Designing a nanobody against a DUF4442 domain-containing protein

How can a binder cover a greasy surface while also accommodating the charges and backbone groups around it? That is the problem posed by this site on a DUF4442 domain-containing protein from a Gemmatimonadota bacterium, where a largely nonpolar helical face lies beside strands and charged side chains. The binder is a 125-residue nanobody.

Target sequence: MTLEPGHVKVQLRERRSIRNHLQSIHAIALANLGELTTGLALVGALPESIRGILVGLNVSYTKKARGTIESEAMCTIPEVYEPMDYRVDAKIRDSSGDIVAEVHAHWRLGPVPEKKNTK

Starting nanobody: EVQLVESGGGLVQPGGSLRLSCAASGVTSDDNLMGWFRQAPGKGREFVATHDIGIPDGRTNYADSVKGRFTISRDNAGNSVYLQMNSLRAEDTAVYYCLFRERRPGGIIIEYYYWGQGTQVTVSS

Predicted starting complex, target first:
Amino acid sequence: MTLEPGHVKVQLRERRSIRNHLQSIHAIALANLGELTTGLALVGALPESIRGILVGLNVSYTKKARGTIESEAMCTIPEVYEPMDYRVDAKIRDSSGDIVAEVHAHWRLGPVPEKKNTK
Amino acid sequence: EVQLVESGGGLVQPGGSLRLSCAASGVTSDDNLMGWFRQAPGKGREFVATHDIGIPDGRTNYADSVKGRFTISRDNAGNSVYLQMNSLRAEDTAVYYCLFRERRPGGIIIEYYYWGQGTQVTVSS
Repeated sequence: MTLEPGHVKVQLRERRSIRNHLQSIHAIALANLGELTTGLALVGALPESIRGILVGLNVSYTKKARGTIESEAMCTIPEVYEPMDYRVDAKIRDSSGDIVAEVHAHWRLGPVPEKKNTK
Repeated sequence: EVQLVESGGGLVQPGGSLRLSCAASGVTSDDNLMGWFRQAPGKGREFVATHDIGIPDGRTNYADSVKGRFTISRDNAGNSVYLQMNSLRAEDTAVYYCLFRERRPGGIIIEYYYWGQGTQVTVSS
């Protein structure tokens, strides 16, 4: 199924190397998954003339993450004429559909400095 | 600066296979991610797959629509990325764009994204 621009789903399968001492997926792996998902959603939707800097990441954990999990992010980029703050969110769910984590990625968007106008 | 050249697109019948390549030049950082987005006519860019050499676990990620059929890989030098596309379907028809992300310090870590010019994949009887 084809997703719209700014809409990304990424799956992560539980593995021993990312499992914590409580027999669930490590919190850092969930944060990394959410950061990646929100970043891909943003960059897929941004015009090439606009760049972003990740300035913050907030993660809230609501359920032990086990098995295959899926991170989903959606964003709709406004027109960017000058530097602005923008938040992209991801929800990470287990196979039961329950949210295991929520990720808020805080970006600073702005026009790309002029670097190539010649030859 | 980073420049990307895609190749390997073409016309193929449903069920067939293609292998896309993307070569990066001008790379200045070892901490990079490469991947693929695709764009069908009249639609926006859709995420396909990524390979991040900076992440030991979770190095590869795939969109649900291609999981199990597409495999992303890189050469040992990490300046080229490949997308093996098997069991192709009509809905895979699109221009496929190579994506390159690198991180550079600039007060905080700044992410730079680069796009290739695209390679056409057409799946048709």

Numbering runs sequentially along each chain, without an antibody numbering scheme. Target residues are always identified as such, and all others belong to the nanobody. Every structure and change in binding described here is predicted, not measured.

At the start, framework residues F37, F47 and W115 cover a patch formed by target V8, L40, V43 and G44, while R103 in the CDR3 loop forms a salt bridge with target E35. Each trial makes a mutation in the working design, the best one so far.

1. Problem: What happens when Y113F removes a hydroxyl from CDR3? Solution: Predicted affinity is essentially unchanged, and the tyrosine stays. Y113 rests against target V43, and phenylalanine keeps that contact while adding target G39 and W107. The hydroxyl therefore seems dispensable in this design.

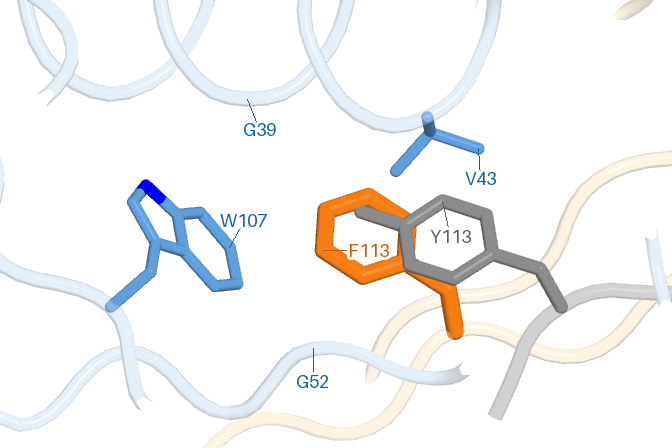
Y113F near target G39, V43, G52 and W107, with the old side chain in gray, the new one in orange and target residues in blue. Dashes in these pictures mark polar contacts in a single prediction; the description keeps to bonds found in a majority of the models.

2. Problem: How does L33F, a larger nonpolar side chain in CDR1, affect binding? Solution: It brings a predicted loss and is dropped. L33 lies against target L36, but the mutant cannot be placed reliably on the target. The ring may be too bulky, though no dependable contacts confirm this.

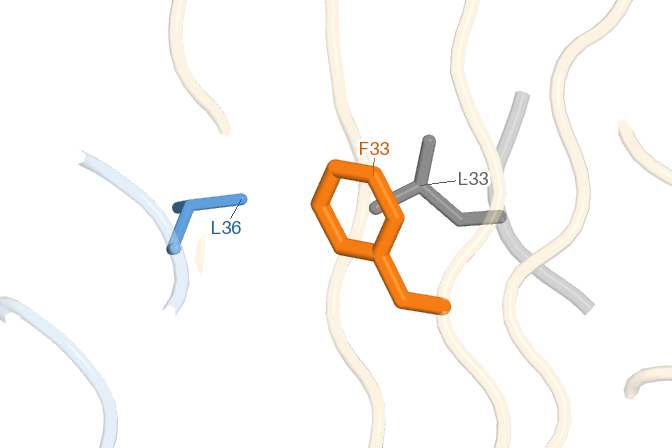
L33F beside target L36.

3. Problem: What follows when Y113R puts a positive charge in CDR3? Solution: The modelled interaction gets much weaker, so Y113 remains. The tyrosine covers target V43, whereas the arginine version has no trustworthy binding geometry. A flexible, charged chain is plausibly a poor substitute for a ring on this nonpolar spot.

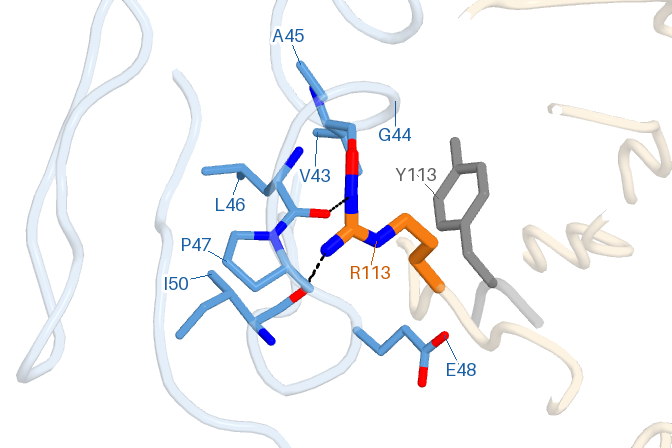
Y113R with target V43, L46, E48 and I50.

4. Problem: What does R101F do by exchanging a CDR3 charge for an aromatic ring? Solution: Predicted affinity increases, and the mutation enters the working design. Arginine only grazes target E35, while phenylalanine settles against target G39, L40 and V43, probably a better chemical match. The nanobody also shifts, easing the like-charge encounter between E111 and target E35. Hydrogen bonds appear from the I110 backbone to target E35 and from Y113 to target R51 and G52, so the benefit may extend beyond the ring.

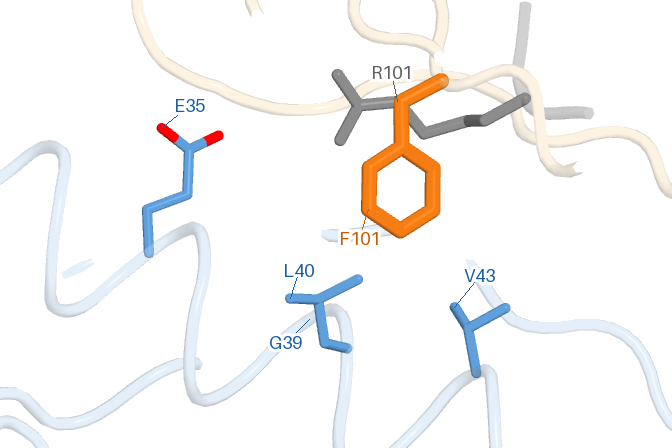
R101F with target E35, G39, L40 and V43.

5. Problem: How does the smaller, more polar ring of Y113H fare? Solution: The result is a predicted loss, and tyrosine is retained. Histidine still touches target V43 and R51, but loses the hydrogen bonds from this position's backbone to target R51 and from its side chain to the target G52 backbone. L33 also leaves target L36. These losses may explain the cost in this setting.

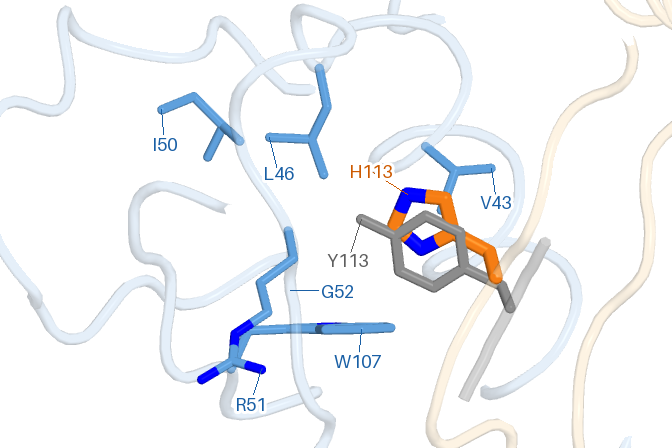
Y113H with target V43, R51, G52 and W107.

6. Problem: What comes of removing a CDR3 side chain with E111G? Solution: The modelled interaction gets stronger, and G111 is carried forward. Glutamate only brushes target I53, and glycine lightly touches target G52 and I53. Elsewhere, D57 gains a salt bridge with target R15 and Y112 meets target I53, although F101 leaves target L40 and Y113 loses its hydrogen bonds. Glycine may give the loop room or freedom to settle differently.

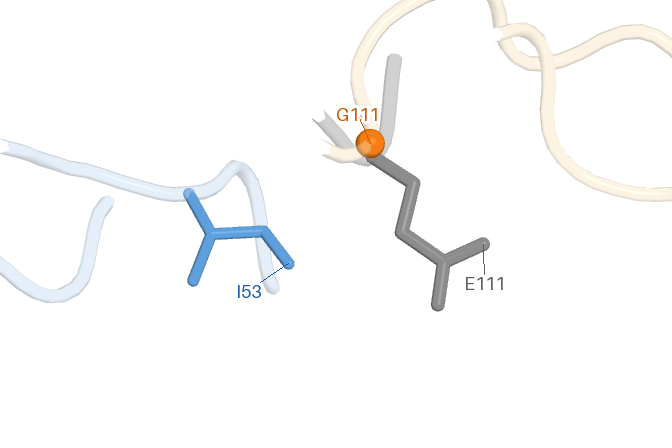
E111G beside target I53.

7. Problem: What is the effect of Y113I, which replaces a ring with a branched chain? Solution: Predicted affinity decreases sharply, and the mutation is discarded. Isoleucine keeps target V43, adds target G39 and W107, and forms a backbone hydrogen bond with target G52. The I109 backbone loses its bond to target E35, but the contacts do not readily explain so large a drop. Nonpolar character alone seems insufficient at 113.

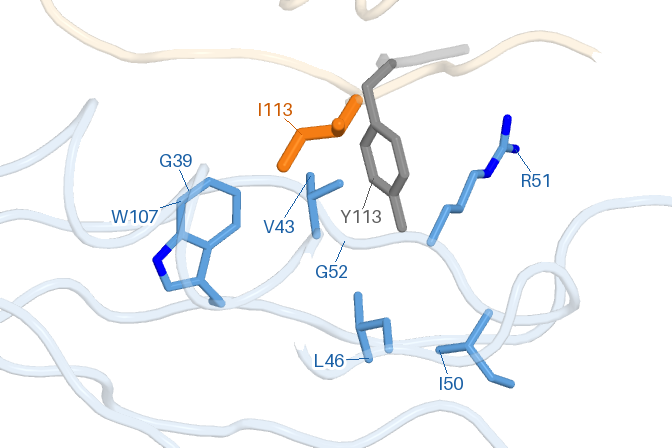
Y113I with target G39, V43, G52 and W107.

8. Problem: What changes when I109L moves a branch point in CDR3? Solution: Predicted affinity holds about level, so I109 stays. Both residues lie against target E35 and hydrogen-bond to it through the backbone, an interaction that either isomer can supply.

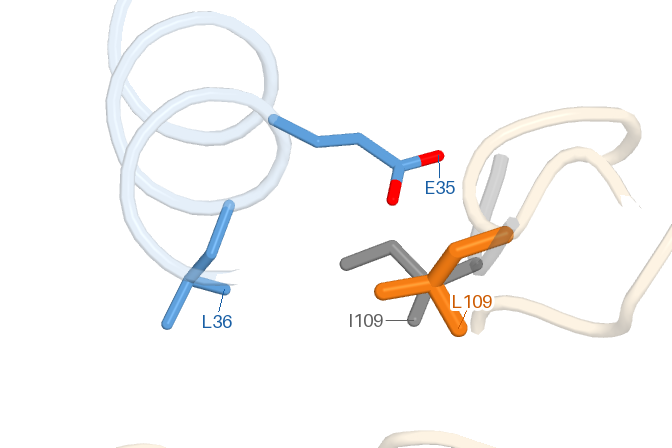
I109L near target E35 and L36.

9. Problem: And what of the same exchange next door, I110L? Solution: It gives a predicted gain and joins the working design. Leucine preserves isoleucine's contact and backbone hydrogen bond with target E35. Meanwhile, F101 reaches target W107, and the I109 backbone releases target E35. The unchanged local contacts do not explain the gain, though a subtle reseating of the loop might.

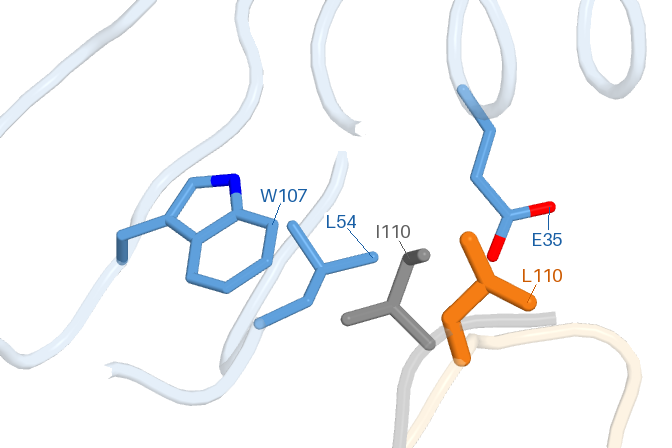
I110L with target E35, L54 and W107.

10. Problem: How does the design respond to L99G at the base of CDR3? Solution: There is a large predicted loss, and leucine is kept. L99 touches target V43, whereas glycine makes no lasting contact. The nanobody shifts, separating F101 from target W107 and breaking hydrogen bonds from K67 to target Q11 and from R104 to the target L54 backbone. Despite new contacts elsewhere, the leucine's support appears hard to replace.

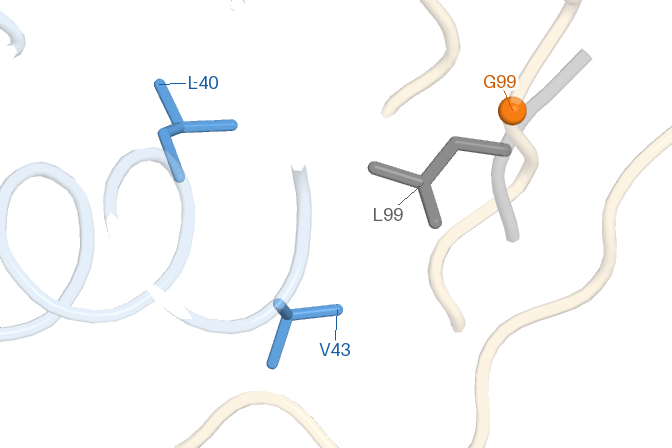
L99G near target L40 and V43.

11. Problem: What does Y113H do now that G111 and L110 are present? Solution: The modelled interaction is about as strong as before, and Y113 remains. Histidine keeps target V43 and trades target G52 and W107 for target R51, to which Y112 gains a hydrogen bond. Unlike in trial 5, tyrosine has no hydrogen bonds to surrender, which may explain the different outcome.

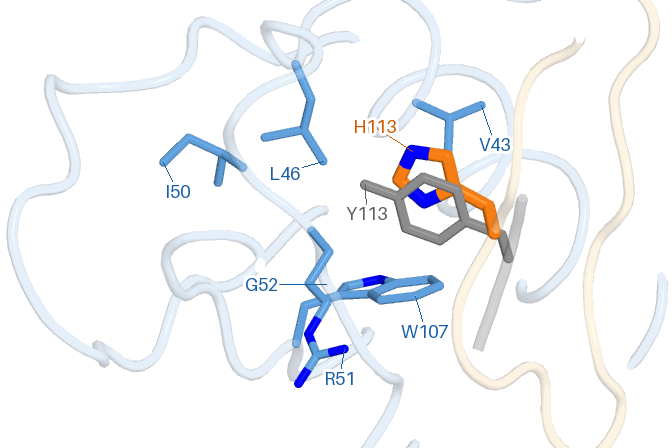
Y113H in the later working design, with target V43, R51, G52 and W107.

12. Problem: What happens when I109P constrains the CDR3 backbone? Solution: Predicted affinity falls steeply, so proline is rejected. I109 now rests on target L54, while proline only skims target L54 and V55. The binder moves, and F47 and K67 lose target V8 and Q11, respectively. Since leucine was tolerated, proline's rigid ring or missing backbone NH may be responsible.

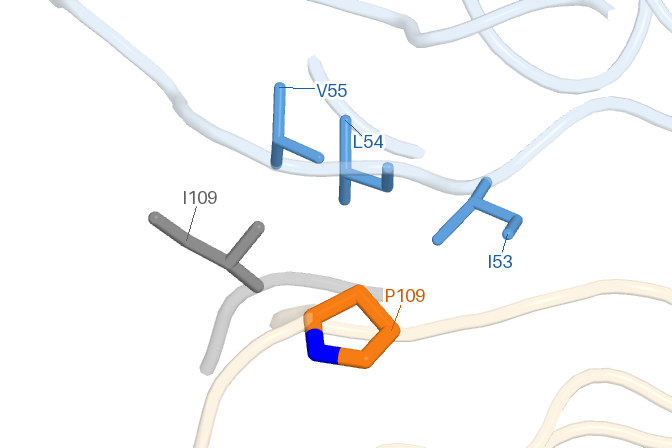
I109P with target I53, L54 and V55, with the old binder laid onto the new pose.

13. Problem: How does the unbranched side chain of L99M compare with leucine? Solution: The modelled interaction becomes far weaker, and L99 stays. Methionine gives up target V43 for a glancing contact with target L40. R45 also exchanges a hydrogen bond to the target L46 backbone for a salt bridge with target E48. Together with L99G, this suggests that leucine's particular shape matters.

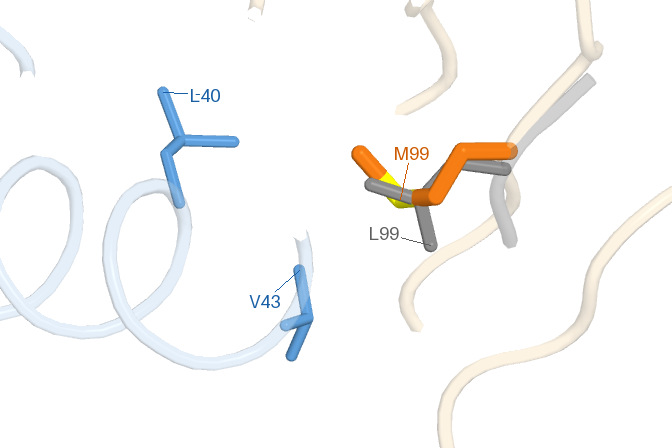
L99M near target L40 and V43.

14. Problem: What does G111F do by adding a ring to the loop? Solution: It causes a large predicted loss, leaving glycine in place. Phenylalanine makes only the same faint contact with target I53. R59 gains a hydrogen bond to target N32, but F101 loses target W107. Since glycine also outperformed glutamate, this position probably benefits from minimal bulk or a flexible backbone.

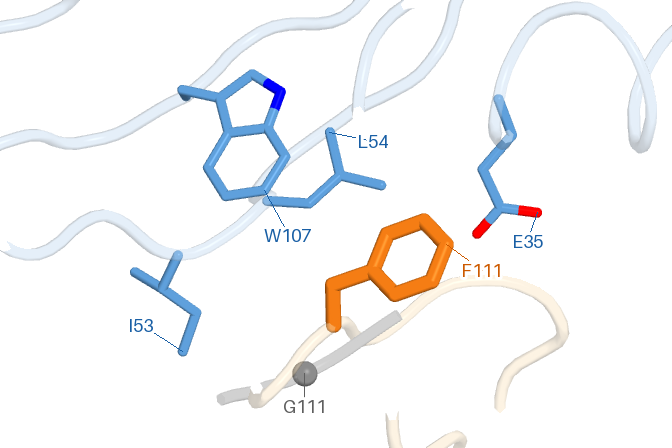
G111F with target E35, I53, L54 and W107.

15. Problem: What results from I108L, an isomer swap in CDR3? Solution: There is no appreciable predicted change, and I108 is retained. Isoleucine grazes target N32 and E35, while leucine leans against target I28. That new nonpolar contact apparently adds little.

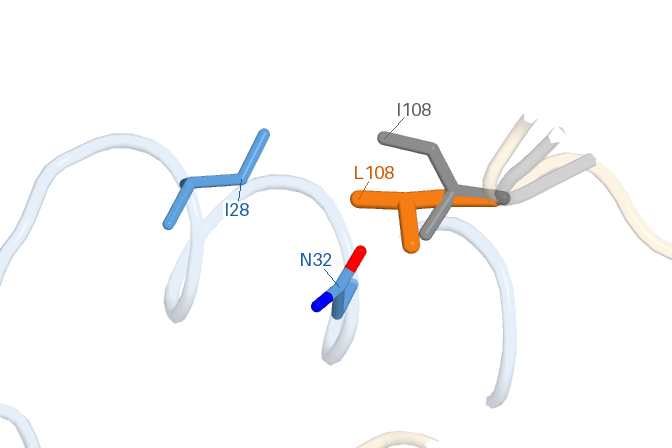
I108L near target I28 and N32.

The best design overall is R101F/I110L/E111G. It shows a large predicted gain over the start, although its modelled interface is only moderately certain.

Final nanobody: EVQLVESGGGLVQPGGSLRLSCAASGVTSDDNLMGWFRQAPGKGREFVATHDIGIPDGRTNYADSVKGRFTISRDNAGNSVYLQMNSLRAEDTAVYYCLFFERRPGGIILGYYYWGQGTQVTVSS

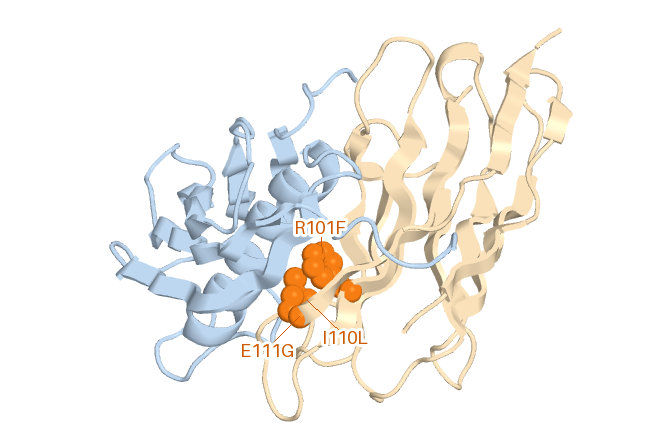
The whole final complex, with the target in pale blue, the binder in pale orange and side chains that differ from the start as orange spheres.

What does this target want from a binder? The predictions favor nonpolar coverage of target L40, V43 and W107, with leucine at 99, phenylalanine at 101 and a ring at 113. Tyrosine is never bettered there, although phenylalanine matches it in the starting design and histidine in a later one. Framework F37, F47 and W115 extend this coverage, but are not varied in these trials.

Around that patch, the predictions favor leucine at 110, whose backbone bonds to target E35, and glycine at 111. Positions 108 and 109 accept either isoleucine or leucine. The final model also has untested polar links: salt bridges from R103 to target E35 and from D57 to target R15, and hydrogen bonds from K67 to target Q11 and from R104 to the target L54 backbone.

The predictions argue against phenylalanine at 33 or 111, glycine or methionine at 99, proline at 109, and arginine or isoleucine at 113.